# An antibody Fv against a gammaproteobacterial anti-anti-sigma factor

The target was an anti-anti-sigma factor from Gammaproteobacteria, or possibly one domain of it. Its site was largely helical, with Val128, Val132, Phe150, Leu153, Met156 and Leu157 forming a hydrophobic surface among charged residues, and a further patch lying around Arg24.

Target sequence: MRPGQILVADHAGVYVIKMVGDVRLTLCISFDQFIDTMFSRDDFCDVMFDLSEAEAIDSTTLGLMAKIALQGREEKGITPVIFSNNDSINRLLQTMGFQEIFTIVSDLEAPVQPEQPLAMDATEEQQVKEKVIEAHKILMGLNQDNRETFRNLVKMLEER

Starting Fv: VH: QVQLKESGPGLVAPSQSLSITCTVSGFSSSIYFDNWIRQPPGKGLEWLGMIGSFGDLFYNSALKSRLSITKDNSKSQVFLKMNSLQTDDTARYYCARVPFYAPTALVMQYWGQGTLVTVSA VL: DIQMTQTTSSLSASLGDRVTISCRASHDIRRDLNWYQQKPDGTLKLLIYYASRLYSGVPSRFSGSGSGTDYSLTISNLEQEDVATYFCQQSDDVPWTFGGGTKLEIK

Here is the predicted structure of the unmutated complex.
């Protein structure tokens, strides 16, 4: 598998987030910071995901994607599009219940090709841990199967 | 693939301290919990505690006053220290890893071979 | 602390038999129940997790069942290599705890 990257760009307030290779929690701080920046922009109007080059996406990254969908629905009334043409990624998305918060398509082309990668996390373990907890709680809120899948991880990360 | 190996002292006198090192090699998930388990000769398994990849610590409450679990991520090592050893601390000591990857349940998928520690005068 | 009980400490059976090993928890553990095999040389391996899910590479003659406080491991078509001690373990709450083990022998 290729090392994971998250590439971003916007065109006239439409953001494209492209995921390449084996996307892991090492990008979670940069990705969450990007989420905050994107929603803070006055011209923000829509977001889409290009997963056509993703080989694996960890559950922390999936939780942050769900954060975008839930916040976009609440603040802007949008349902983001996911472009995905990989059967294993599509099954992962369906297992997490993403068809309920995204429009998943197999034949869409993005309005711009992202070239700017997000930086890898070199930050403190506690900051990453807090983001991992947040992301999994968001997934747990999507449906009962996710709640059962992730409840013990979240419980253990929150206990001392 | 993922391999764990315990390294310990073999023989220790009563009242002394035990130190065991677990060395982890091979590819693993970014989120994991490393566990210590012991088995006295002819007896069952006793969970001693674990340390998570973020440093979260959990101890068997009955032994907590004598136990310390630490790690060194740069060397891929986890350490067990137990103070005030007695002869009934004679056991095979195992380390085991819970990778949070697949399966999605929290389960000790990878086990070391165990190292025998004998506490004898 | 959650206590795990395996009331049968040893069990003797013939090749080809179907055997069932029981495990009881003191509290509902919500199927957070794992089964491990310990060979006579001390080697430990995961067999079953989440009460009934077969771990990768484990023969399909092993199966698990149960919910709430009562769980079991079944070995169908017993083979010589199945001579081992079998432990249940709960992962619902810390401290994690094991059953006392059930030693299986072939007569």

Heavy-chain and light-chain residues are marked HC and LC and numbered sequentially along each chain; unmarked residues belong to the target. All structures and binding effects here are model predictions, and experiments might show otherwise. Each mutant was built on, and compared with, the best design so far, called the reference.

## The hydrophobic helical surface

HC F33R was predicted to impair binding severely. In CDR-H1, HC Phe33 had rested on Leu153 and Met156, whereas the arginine mutant could not be placed reliably on the target. Burying a charge against two nonpolar side chains was probably too costly.

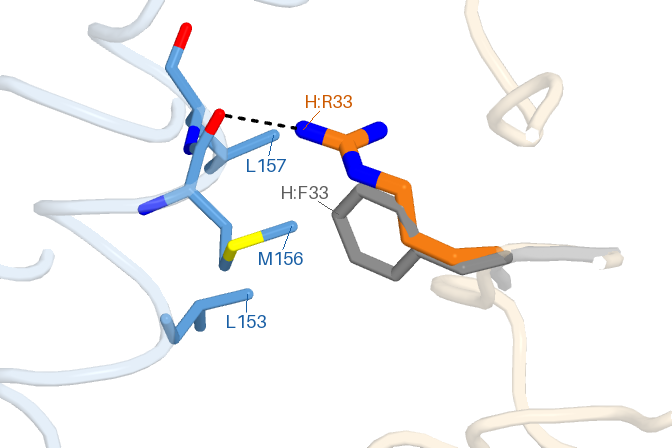
HC F33R beside Leu153, Met156 and Leu157, with the old side chain gray, the new one orange and target residues blue. Only one of the repeated predictions is pictured each time, with dashes for its possible hydrogen bonds; the text counts only contacts that most of the models share.

With HC F54W, in CDR-H2, the modelled interaction got much weaker. The phenylalanine had lain against Glu125, Val128, Lys129, Val132 and Leu157; tryptophan kept only Lys129 and Leu157. The Fv shifted, making some new contacts but taking HC Met50 off Met156 and HC Phe100 off Phe150. The larger indole apparently did not fit the same space.

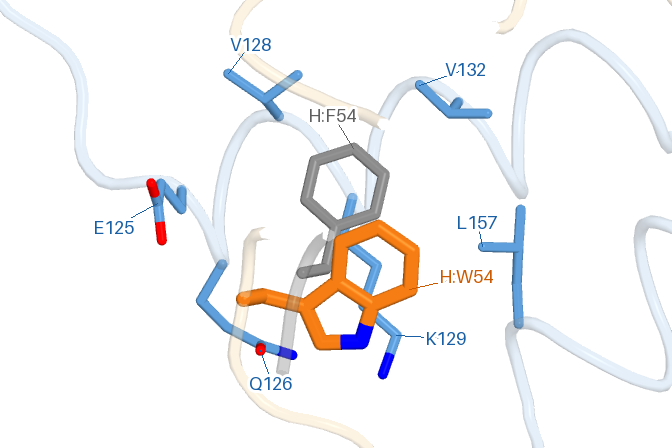
HC F54W among Glu125, Val128, Lys129, Val132 and Leu157.

## The Arg24 and Glu148 edges

HC S29P ranked better and became the reference. The CDR-H1 serine had made no lasting contact, and proline only grazed Arg24, while a few contacts with Lys155 and Met156 disappeared elsewhere. The contacts did not explain the gain, though proline may have steadied the loop by restricting its backbone.

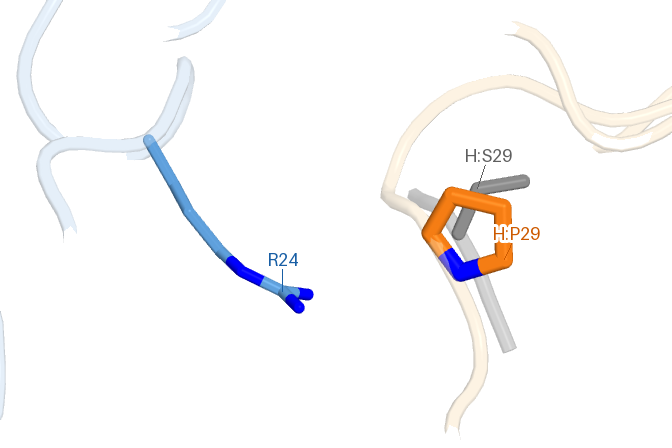
HC S29P near Arg24.

Predicted affinity rose again with HC F100H/A105R in CDR-H3, and both replacements were carried forward. Histidine preserved the phenylalanine's packing on Phe150 and Leu153. Where alanine had made no stable contact, arginine reached Thr149 and hydrogen-bonded to the Glu148 backbone, despite coming close to the positive Arg151. HC Pro103 also met Phe150, and LC Arg30 formed a salt bridge with Glu148. Neither replacement was tried alone, so the credit belonged to the pair.

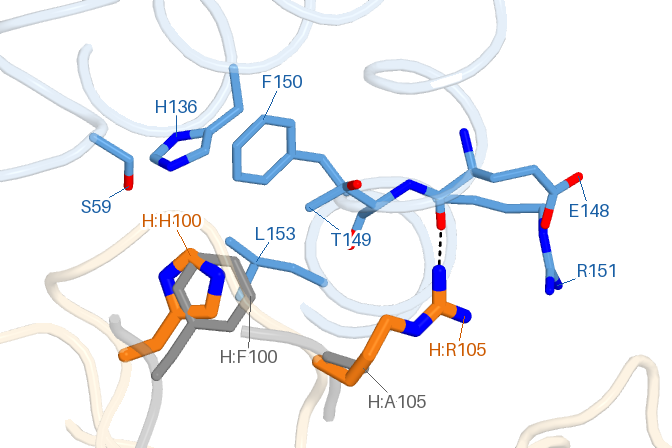
HC F100H/A105R with Glu148, Thr149, Phe150, Arg151 and Leu153.

## CDR-H2 and the surrounding loops

HC F54Y/D56S was predicted to be very harmful. Tyrosine stayed on Glu125, Val128 and Lys129 but lost Val132 and Leu157. Serine exchanged the salt bridge between HC Asp56 and Lys129 for hydrogen bonds to the backbone of Met156, Leu157 and Glu159. The tyrosine hydroxyl may have suited the hydrophobic surface poorly, although this mutant could not separate the two effects.

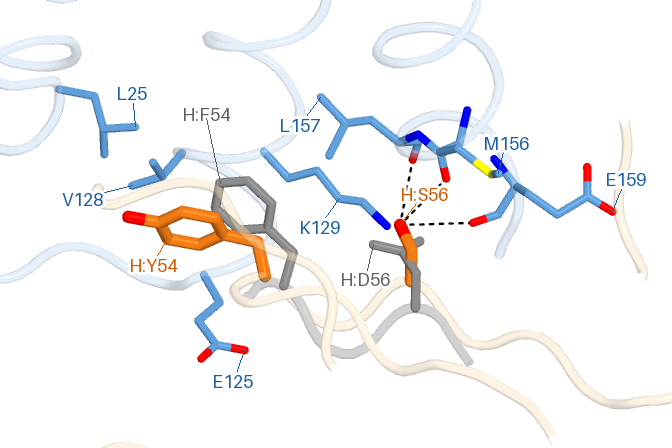
HC F54Y/D56S with Glu125, Val128, Lys129, Met156, Leu157 and Glu159.

The triple mutant HC P29S/Y101F/R105Y ranked worse. In the reference, HC Pro29 now touched Thr26 and made a backbone hydrogen bond to Arg24; serine only brushed Arg24. HC Phe101 stayed against Arg24 but lacked the tyrosine's main-chain hydrogen bond with Ser59. HC Tyr105 packed on and hydrogen-bonded to Thr149, but the arginine's bond to Glu148 was gone, as was the LC Arg30 salt bridge. Undoing the earlier proline replacement plausibly accounted for part of the loss.

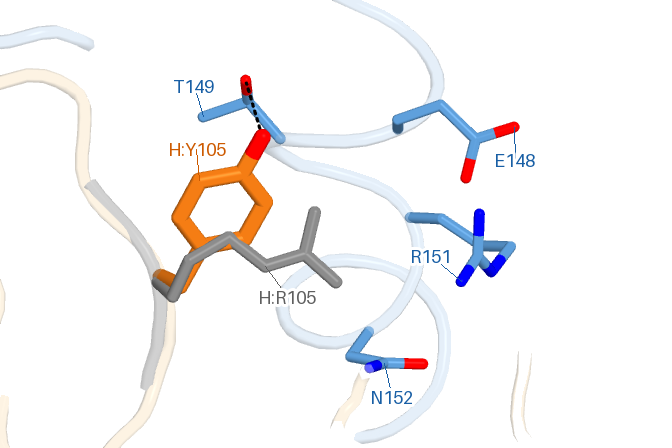
HC R105Y beside Glu148, Thr149, Arg151 and Asn152.

HC D56N left predicted affinity essentially unchanged and was not kept. Asparagine gave up the Lys129 salt bridge, packed on Leu157 and hydrogen-bonded to the backbone of Met156, Leu157 and Glu159. An amide can donate hydrogen bonds to carbonyls left free at a helix end, so this looked like an even trade. It also cast suspicion on the tyrosine in HC F54Y/D56S, since the salt bridge appeared dispensable.

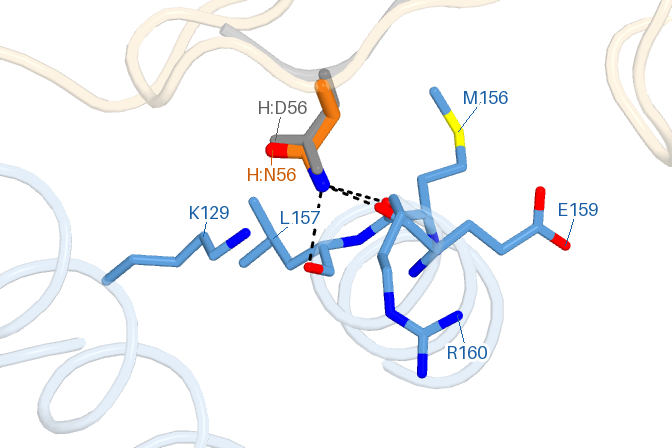
HC D56N between Lys129 and Met156, Leu157 and Glu159.

## Around Glu148, Phe150 and Arg24

HC S28A together with LC D32Y was predicted to impair binding. Alanine packed on Arg24, which the serine had only skimmed. In CDR-L1, tyrosine swapped the aspartate's hydrogen bond to Asn152 for bonds to Glu148. HC Arg105 lost its hold on the Glu148 backbone, HC Pro103 left Phe150, and the framework residue HC Lys71 lost a salt bridge with Glu125. The bulky ring may have crowded CDR-H3, but its effect was not isolated.

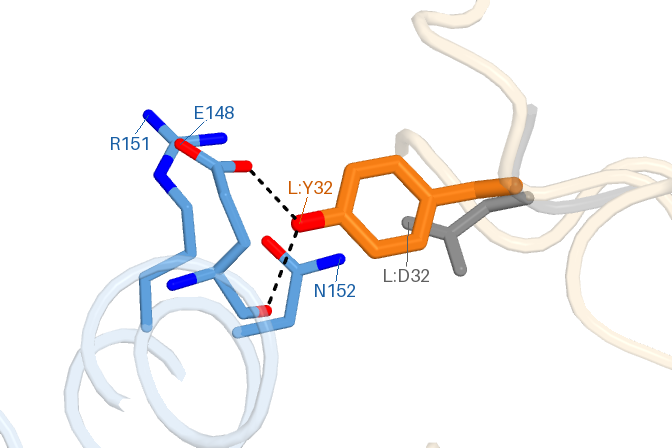
LC D32Y near Glu148, Arg151 and Asn152.

Predicted affinity fell with HC H100I. Isoleucine kept Leu153 but lost Phe150, and neighbouring HC Tyr101 came away from Arg24. Both phenylalanine and histidine had reached Phe150, suggesting that a flat ring suited this position better than a branched aliphatic group.

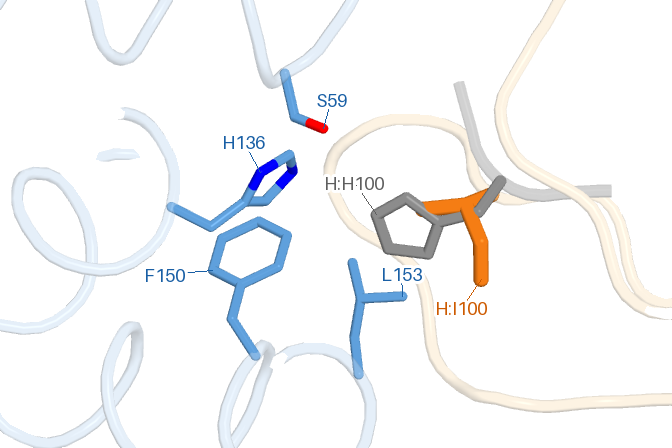
HC H100I with Ser59, His136, Phe150 and Leu153.

HC Y101F on its own was predicted to be harmless, but brought no gain and was not retained. Packing on Arg24 and the main-chain hydrogen bond with Ser59 both survived, and neither required a hydroxyl. The earlier triple mutant had therefore probably suffered from its other replacements.

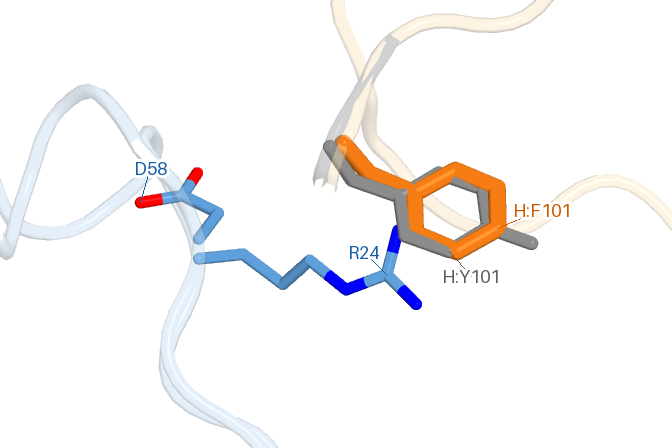
HC Y101F next to Arg24 and Asp58.

The modelled interaction got weaker with LC R30W. Arginine had paired with Glu148 and lain against Arg151, despite their like charges. Tryptophan hardly reached Arg151 and could not form the salt bridge, and HC Pro29 also lost its contacts with Arg24 and Thr26. The ion pair may have been worth more than any relief from repulsion.

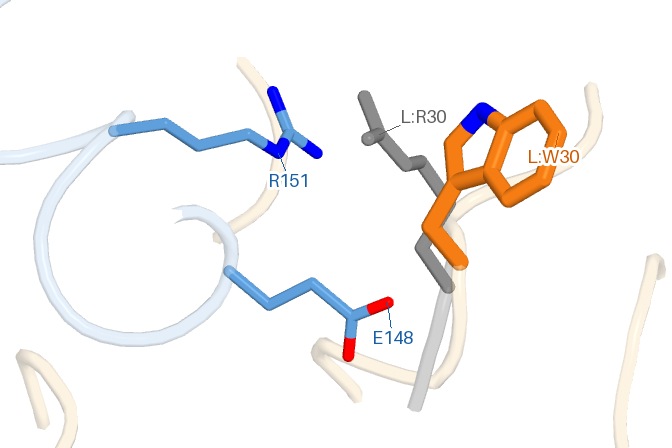
LC R30W beside Glu148 and Arg151.

## The helical surface and its polar rim

HC F54R combined with LC R30K ranked far worse. No reliable bound structure emerged, so neither new side chain could be assigned contacts. Lysine conserved the charge facing Glu148, whereas arginine brought a charge to the phenylalanine's place among valines and leucine, beside Lys129. HC F54R was thus the likelier cause, although it was not tested alone.

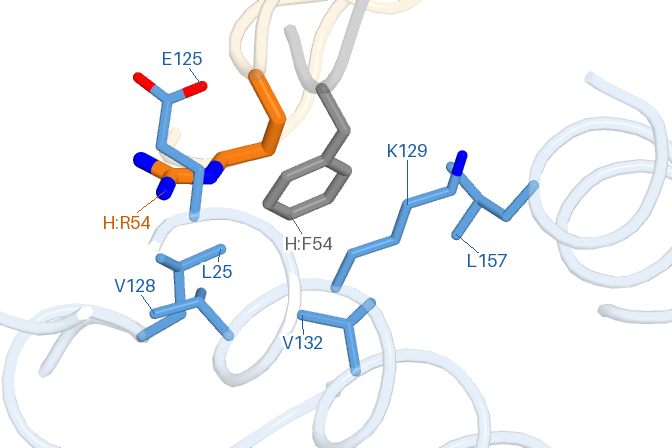
HC F54R among Glu125, Val128, Lys129, Val132 and Leu157.

Predicted affinity fell sharply with HC F33I. Isoleucine lost Leu153 and scarcely touched Met156, while HC Pro29 left Thr26 and HC Tyr101 lost its bond to Ser59. Taken with the arginine mutant, this suggested that the position needed the shape and reach of the ring as well as its hydrophobicity.

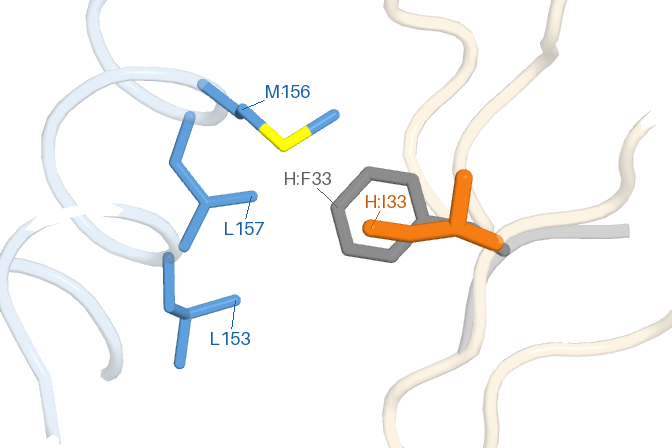
HC F33I facing Leu153, Met156 and Leu157.

HC D56N/P99N with LC D92E was predicted to improve binding and became the reference. HC Asn56 again traded Lys129 for the backbone of Met156, Leu157 and Glu159. In CDR-H3, neither proline nor asparagine at position 99 made a persistent contact. In CDR-L3, the longer glutamate kept the aspartate's salt bridge with Arg151 and added a hydrogen bond to Asn152. HC Tyr101 exchanged its Ser59 bond for one to Asp22. Since HC D56N alone had been neutral, the gain probably involved one or both of the other replacements, or the combination.

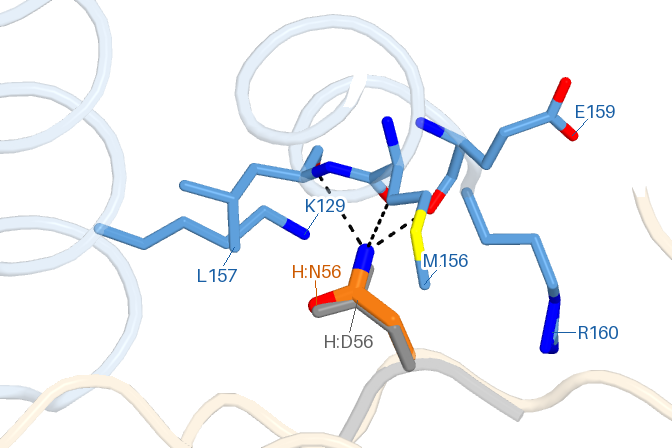
HC D56N with Lys129, Met156, Leu157, Glu159 and Arg160.

## What the target favors

That mutant was the best overall, with far stronger predicted binding than the starting Fv. It carried HC S29P/D56N/P99N/F100H/A105R and LC D92E.

Final Fv: VH: QVQLKESGPGLVAPSQSLSITCTVSGFSPSIYFDNWIRQPPGKGLEWLGMIGSFGNLFYNSALKSRLSITKDNSKSQVFLKMNSLQTDDTARYYCARVNHYAPTRLVMQYWGQGTLVTVSA VL: DIQMTQTTSSLSASLGDRVTISCRASHDIRRDLNWYQQKPDGTLKLLIYYASRLYSGVPSRFSGSGSGTDYSLTISNLEQEDVATYFCQQSEDVPWTFGGGTKLEIK

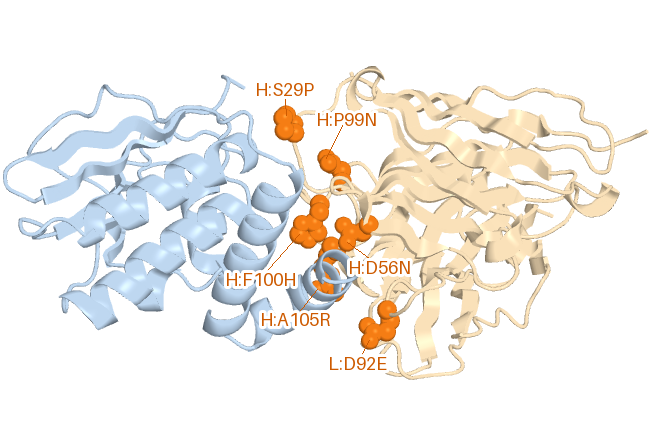
The final complex, with the target pale blue, the Fv pale orange and side chains differing from the start as orange spheres.

The predictions favored phenylalanine at HC 33, against Leu153 and Met156, and at HC 54, against Val128, Val132 and Leu157. They also favored a flat ring at HC 100 to span Phe150 and Leu153. Near Arg24, proline was preferred to serine at HC 29, and either tyrosine or phenylalanine served at HC 101.

At the rim, the best model placed LC Arg30 opposite Glu148, LC Asp32 and LC Glu92 opposite Arg151 and Asn152, and LC Asp93 opposite Lys155. HC 56 accepted aspartate or asparagine. HC Arg105 arrived in a favorable pair but had no steady contact in the final model, leaving its own role uncertain.

The predictions argued most strongly against replacing either key phenylalanine, whether with a charge, a branched side chain or a larger ring. They also disfavored isoleucine at HC 100, tryptophan at LC 30 and, less certainly, tyrosine at LC 32.